Biochemist: What is the target, and where does the binder sit?

Structural biologist: It is an Achromobacter protein with a surface-adhesin protein E-like domain. The site is a largely nonpolar stretch of strands, bordered by loops and helical segments, and the binder is a 69-residue minibinder that lays two helices across it. All structures and outcomes here are computed, not measured.

Biochemist: The target sequence is: MKFQLLVVAALLGSSAHAAGWQYITPDHKAAGQFDVDRTSRYGRFATAWAKFEYATAQTLPRTGKAYDLVLTRFLFDCESGRGGVMQNRMYLRGQEQEVLAIPFDVVRSSMLNGLPAASPIQLLMNTACRRPSQAGEPQIE

The starting binder is: MSKKDPDFPPDMKEFLRAMVKKGNAYVANGKRLLREHGDELSEEERDRIRETITRFENMIAPLEQVLRQ

Here is the predicted structure of the unmutated complex.
Amino acid sequence: MKFQLLVVAALLGSSAHAAGWQYITPDHKAAGQFDVDRTSRYGRFATAWAKFEYATAQTLPRTGKAYDLVLTRFLFDCESGRGGVMQNRMYLRGQEQEVLAIPFDVVRSSMLNGLPAASPIQLLMNTACRRPSQAGEPQIE
Amino acid sequence: MSKKDPDFPPDMKEFLRAMVKKGNAYVANGKRLLREHGDELSEEERDRIRETITRFENMIAPLEQVLRQ
Repeated sequence: MKFQLLVVAALLGSSAHAAGWQYITPDHKAAGQFDVDRTSRYGRFATAWAKFEYATAQTLPRTGKAYDLVLTRFLFDCESGRGGVMQNRMYLRGQEQEVLAIPFDVVRSSMLNGLPAASPIQLLMNTACRRPSQAGEPQIE
Repeated sequence: MSKKDPDFPPDMKEFLRAMVKKGNAYVANGKRLLREHGDELSEEERDRIRETITRFENMIAPLEQVLRQ
């Protein structure tokens, strides 16, 4: 099994954070990873993070900013078992390029989708939904 | 079934496609609102709709790139 330890190591907080990222598939062929320890529960809802890395830098359509890595935050409805994307943080060679979020109320009412059974994303939801609940709504990070 | 290509698992891609589809529908609905009812809105209301469209387009763009890989 192979971790992307260098993503966290470049930020000098590496030992704890780097150990958390895991590939979505065990064969490391997928471009994405998730971190089961970066999950939170907010009553009925939960959040979790994934990391997507791009071999070639991409360009945002409206701003022209380039990125080669995105941290994506999912929102899960623990009662219905559905999920969607709430936030993206975009980086180019370690430099933050953009932070985008969809308001929590819009995501929970309009943007949730069913999850494939027995899938890595469903495992991530189950992990996040088992966290102790904290008050309030998820804040943009 | 084959995992020899550097690509996402089919179930993850399916989930991402569903999210992109809903995001695109939201964008299309906002554009349609501007086209069909824009003259019934204040400039401030039109600006808010345009900002929301841009936010959604930029939000789903990275997911679309993952799906194209």

Each candidate mutates the parent, meaning the best binder so far. How does A18L fare?

Structural biologist: It ranks worse. Binder Ala18, in the first helix, rests against target Asn113. Leucine may be too large there, but this candidate has no reliable modelled pose to show it.

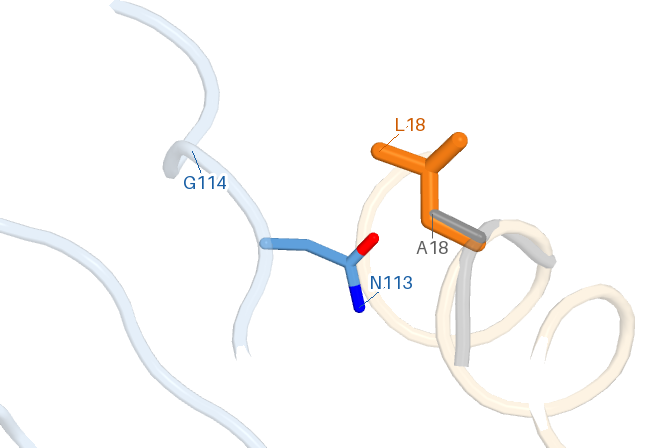
A18L is shown with the old side chain in gray, the new one in orange, and target Asn113 and Gly114 in blue. In every panel, a dashed line is a polar contact in that particular model; the discussion ignores those that don't recur across predictions.

Biochemist: What about Q65K, in the second helix?

Structural biologist: It underperforms in silico. Binder Gln65 lies against target Tyr54 and hydrogen-bonds to target Gln58. Lysine replaces a neutral amide with a charge, but the resulting pose is too uncertain to explain the decline.

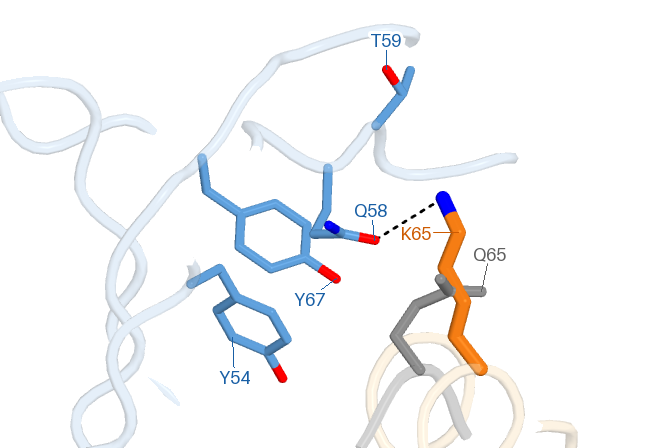
Q65K is shown with target Tyr54, Gln58, Thr59 and Tyr67.

Biochemist: And P62K?

Structural biologist: That ranks far worse. Binder Pro62, in the second helix, touches target Tyr67, Val70 and Met90, and its backbone hydrogen-bonds to target Tyr54. A charge probably suits this nonpolar patch poorly, though the mutant cannot be placed with confidence.

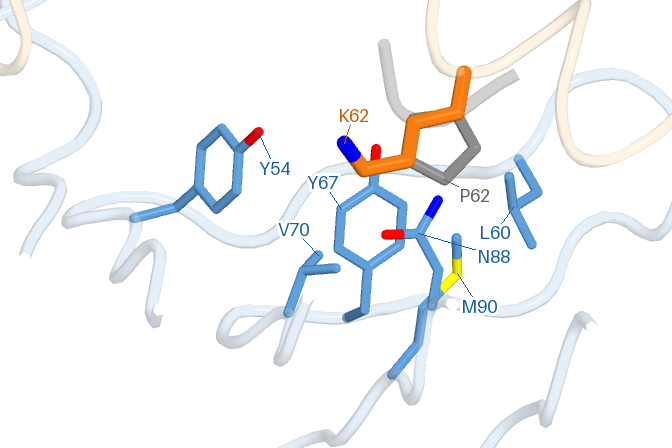
P62K appears among target Tyr54, Tyr67, Val70 and Met90.

Biochemist: What does P62F do?

Structural biologist: It ranks far better and becomes the parent. Binder Phe62 loses the backbone hydrogen bond but keeps target Tyr67, Val70 and Met90, and also reaches Asn88 and Leu100. The ring plausibly fills the patch more fully than proline, without lysine's charge. Contacts shift elsewhere too: binder Arg55 gains a hydrogen bond to the target Ala101 backbone, while binder Pro9 and Thr54 leave target Thr25 and Arg62, respectively.

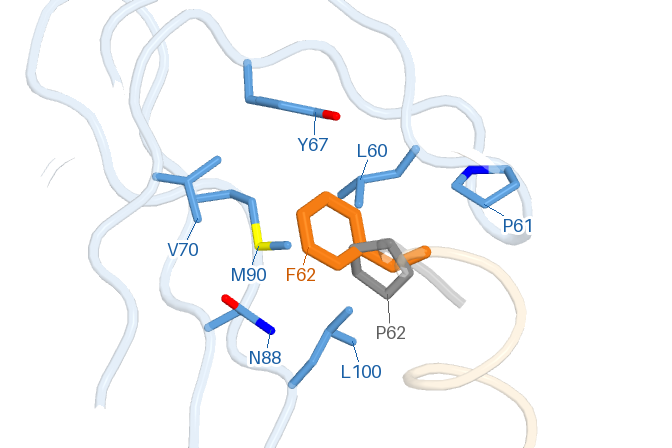
P62F is shown with target Tyr67, Val70, Asn88, Met90 and Leu100, with the old binder laid onto the new pose.

Biochemist: How about A61D, next door?

Structural biologist: It is predicted to be tolerated, and the parent stays. Like alanine, binder Asp61 contacts target Pro61 and Arg62, and it adds a salt bridge to that arginine. The cost of stripping water from the charges may cancel their attraction.

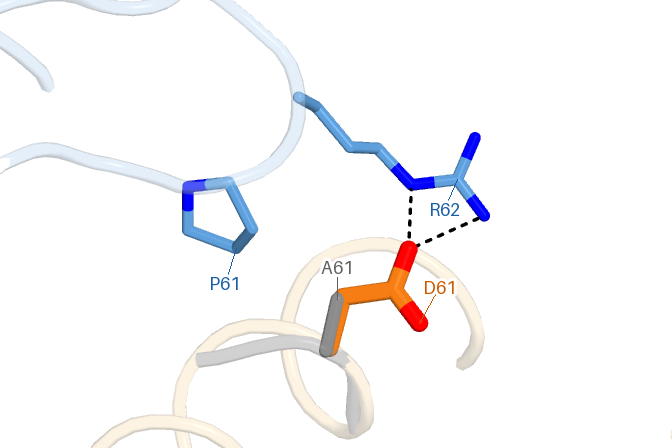
A61D sits beside target Pro61 and Arg62.

Biochemist: What happens with K22V, in the first helix?

Structural biologist: It ranks worse. Binder Lys22 touches target Met111 and hydrogen-bonds to target Asn113 and the Leu112 backbone. Valine keeps only the Met111 contact. Those polar links seem to outweigh any repulsion between lysine and nearby target Arg82.

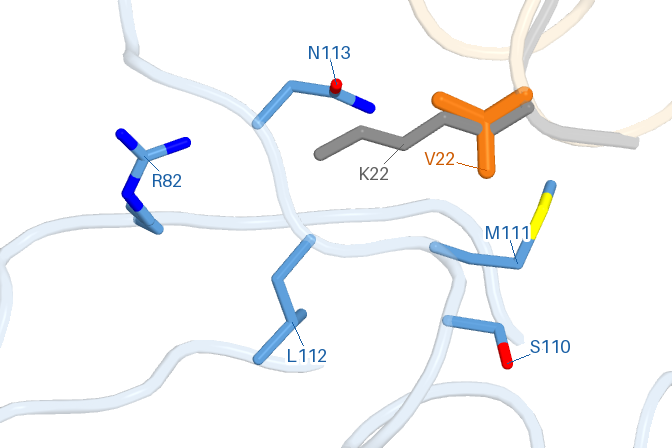
K22V is drawn with target Arg82, Met111, Leu112 and Asn113.

Biochemist: And R55I, in the second helix?

Structural biologist: The ranking hardly moves, so arginine stays. Binder Arg55 hydrogen-bonds to the backbone of target Ala101, whereas isoleucine only grazes that residue. The bond appears dispensable.

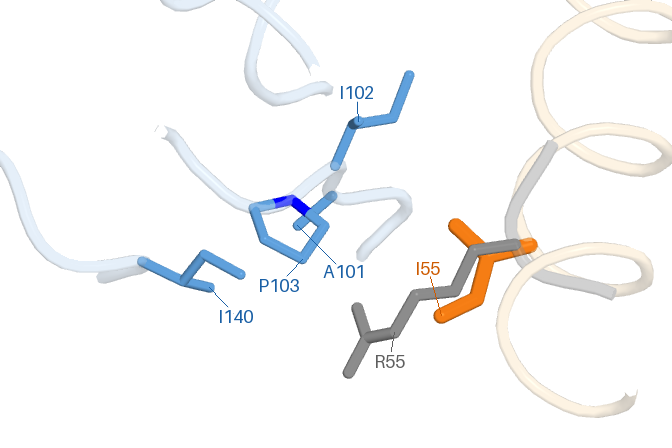
R55I is shown near target Ala101, Ile102 and Pro103.

Biochemist: How does A61Y compare with the parent?

Structural biologist: It is predicted to be damaging. Binder Tyr61 meets target Pro61 and Arg62, as alanine does, while binder Asp5 loses contact with target Tyr54. Since aspartate is tolerated, the ring's bulk may be responsible, but the local contacts do not settle it.

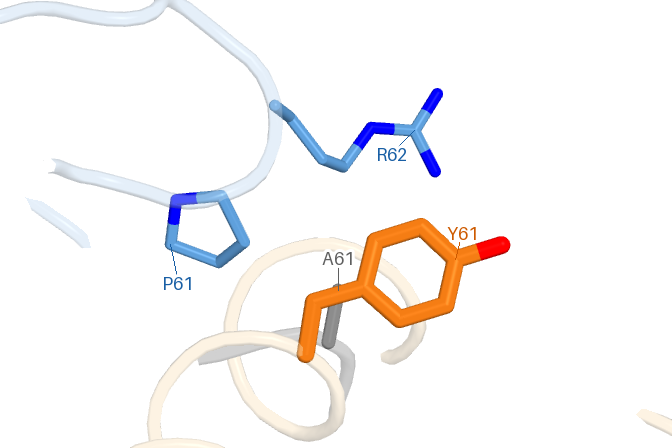
A61Y appears alongside target Pro61 and Arg62.

Biochemist: What about R55W?

Structural biologist: This candidate underperforms in silico. Binder Trp55 trades the hydrogen bond to target Ala101 for contact with target Pro103. Isoleucine loses that bond without penalty, so difficulty accommodating the large ring is the likelier cause.

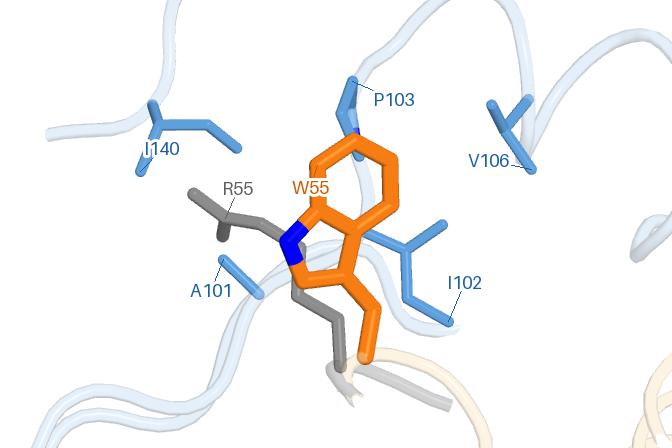
R55W is drawn with target Ala101, Ile102, Pro103 and Val106.

Biochemist: And K22W?

Structural biologist: It ranks worse. Binder Trp22 still hydrogen-bonds to target Asn113, but loses lysine's packing against target Met111 and its bond to the Leu112 backbone. Valine lacks that backbone bond too, which suggests that it matters.

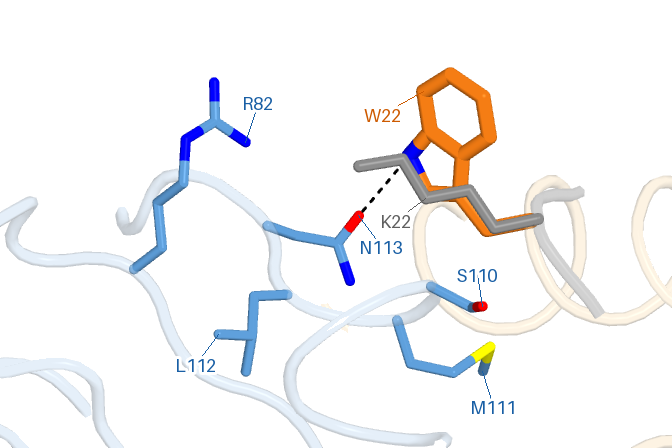
K22W is shown beside target Arg82, Met111, Leu112 and Asn113.

Biochemist: What does K3E do?

Structural biologist: It ranks about level with the parent and is not kept. Binder position 3 lies in a loop, where neither lysine nor glutamate touches the target consistently, which may explain why reversing the charge matters little.

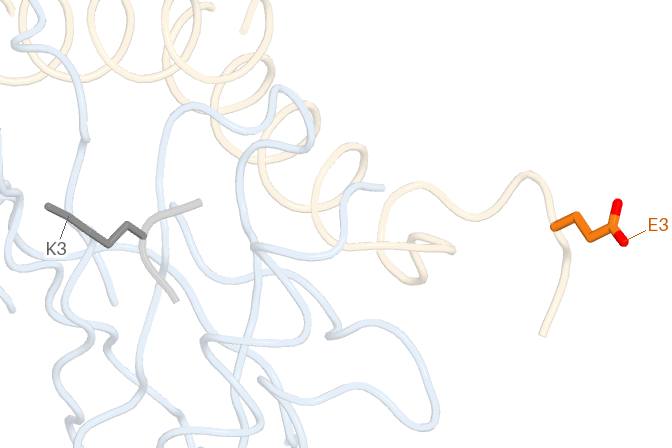
K3E is shown with the old binder laid onto the new pose and no target residue close enough to draw.

Biochemist: How does N58R fare?

Structural biologist: It is predicted to be neutral, leaving the parent unchanged. Binder Asn58, in the second helix, hydrogen-bonds to target Arg62. Arginine instead lies against target Arg62 and Leu100, forms a salt bridge with Glu98 and bonds to the Val99 backbone. Immobilizing a long, flexible side chain may offset those additions.

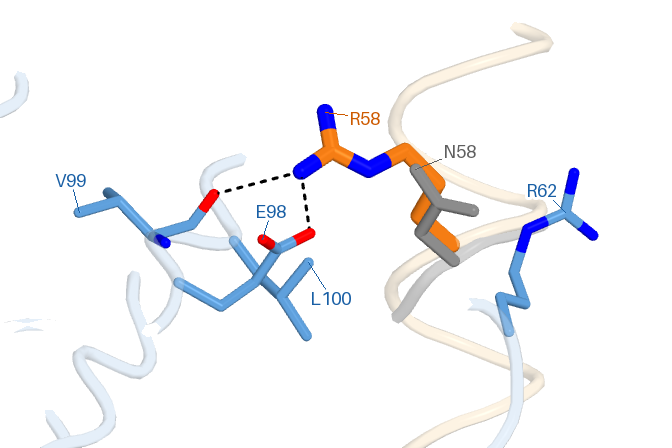
N58R appears with target Arg62, Glu98, Val99 and Leu100.

Biochemist: And F56V, in the same helix?

Structural biologist: It outperforms the parent in silico and is carried forward alongside P62F. Binder Val56 keeps phenylalanine's contacts with target Ile102 and Met111 but gives up Val106. Meanwhile, binder Met19 gains target Gly84, and binder Tyr26 gains target Met111. A smaller nonpolar side chain may let the first helix settle more closely.

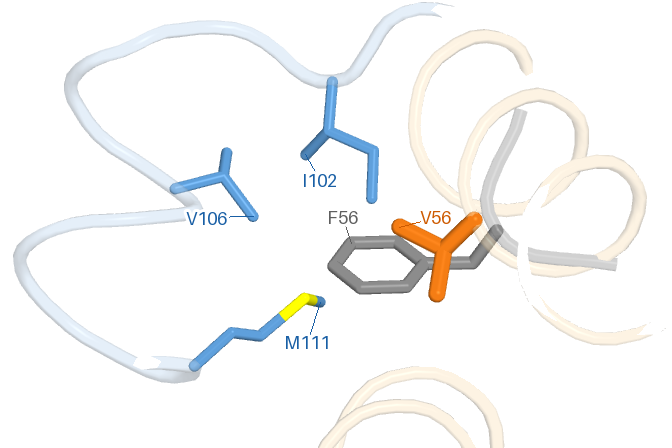
F56V is shown against target Ile102, Val106 and Met111.

Biochemist: What about M19F?

Structural biologist: It ranks about the same, so methionine stays. Binder Phe19 retains the contacts with target Gly84, Val85 and Met111 and adds Ile102, but binder Lys22 loses its hydrogen bond to target Asn113. Gains and losses may balance.

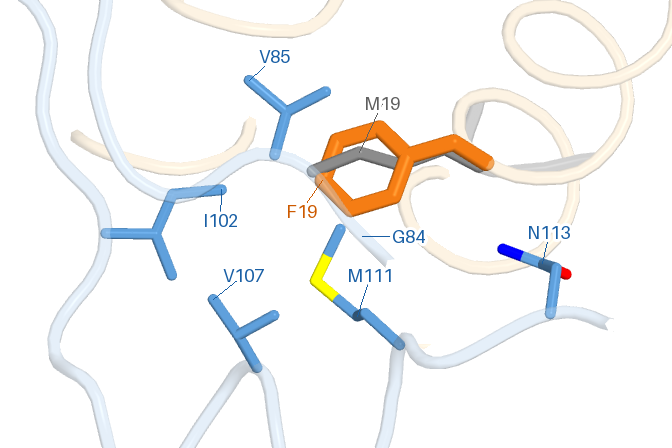
M19F sits among target Gly84, Val85, Ile102 and Met111.

Biochemist: What happens with L63R?

Structural biologist: The mutation is predicted to be tolerated, but is not adopted. Binder Leu63, in the second helix, only brushes target Asn88, and arginine scarcely reaches target Val85. The position seems peripheral, although binder Phe15 and Met19 lose some packing.

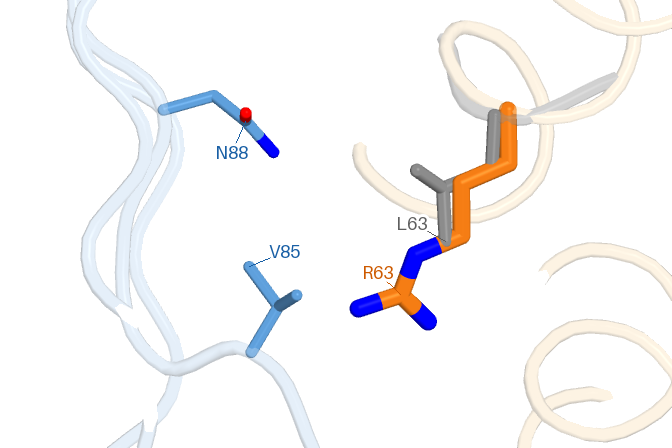
L63R is drawn near target Val85 and Asn88.

Biochemist: And M59W?

Structural biologist: It ranks worse. Binder Met59 nestles among target Val85, Gln87, Leu100 and Ile102. Tryptophan keeps Val85 and Ile102 and reaches target Met111, but loses the others. Binder Phe15 also loses target Phe74 and Gly84, and binder Met19 loses Met111. The rigid ring probably disturbs packing that flexible methionine allows.

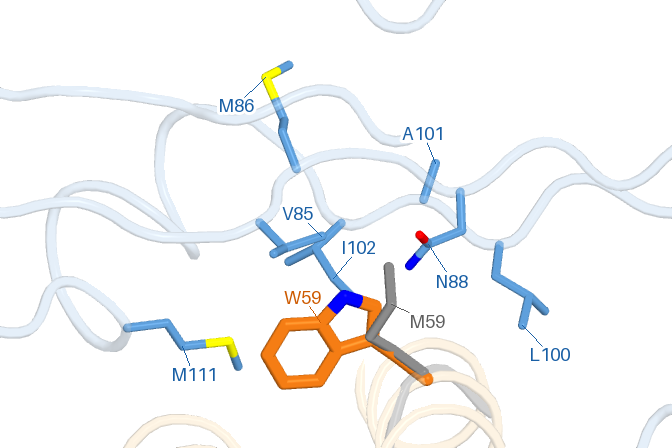
M59W is shown with target Val85, Leu100, Ile102 and Met111.

Biochemist: Which design is best overall?

Structural biologist: The one carrying P62F and F56V. It ranks far better than the start, and its interface is predicted with confidence.

Its sequence is: MSKKDPDFPPDMKEFLRAMVKKGNAYVANGKRLLREHGDELSEEERDRIRETITRVENMIAFLEQVLRQ

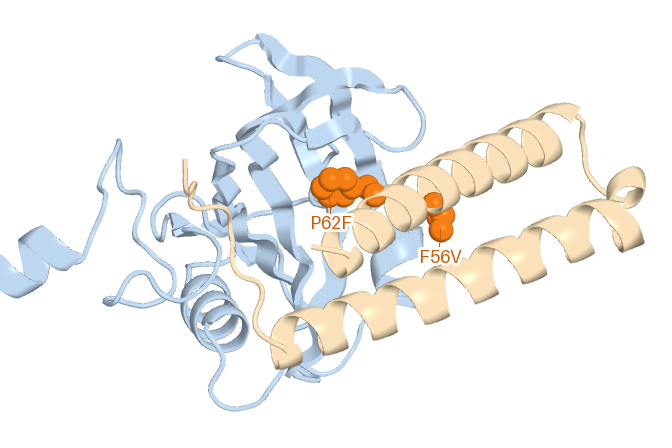
The whole final complex shows the target in pale blue and the binder in pale orange, with the side chains changed by F56V and P62F as orange spheres.

Biochemist: So what does this target want from a binder?

Structural biologist: The predictions favor nonpolar side chains sized to their sites: phenylalanine at binder position 62 against target Tyr67, Val70, Met90 and Leu100, compact valine at binder 56, and flexible methionine at binder 59. Binder Phe15 and Met19 extend that surface along the first helix, though the former is never varied and the latter tolerates phenylalanine. At binder 22 they favor lysine, apparently for its hydrogen bonds to the target loop at Leu112 and Asn113.

On the binder, they disfavor lysine at 65 and especially 62, leucine at 18, tyrosine at 61, valine at 22, and tryptophan at 22, 55 or 59. Added salt bridges from 58 or 61 bring no clear predicted benefit, so fit in the nonpolar core appears to matter more than extra contacts around it.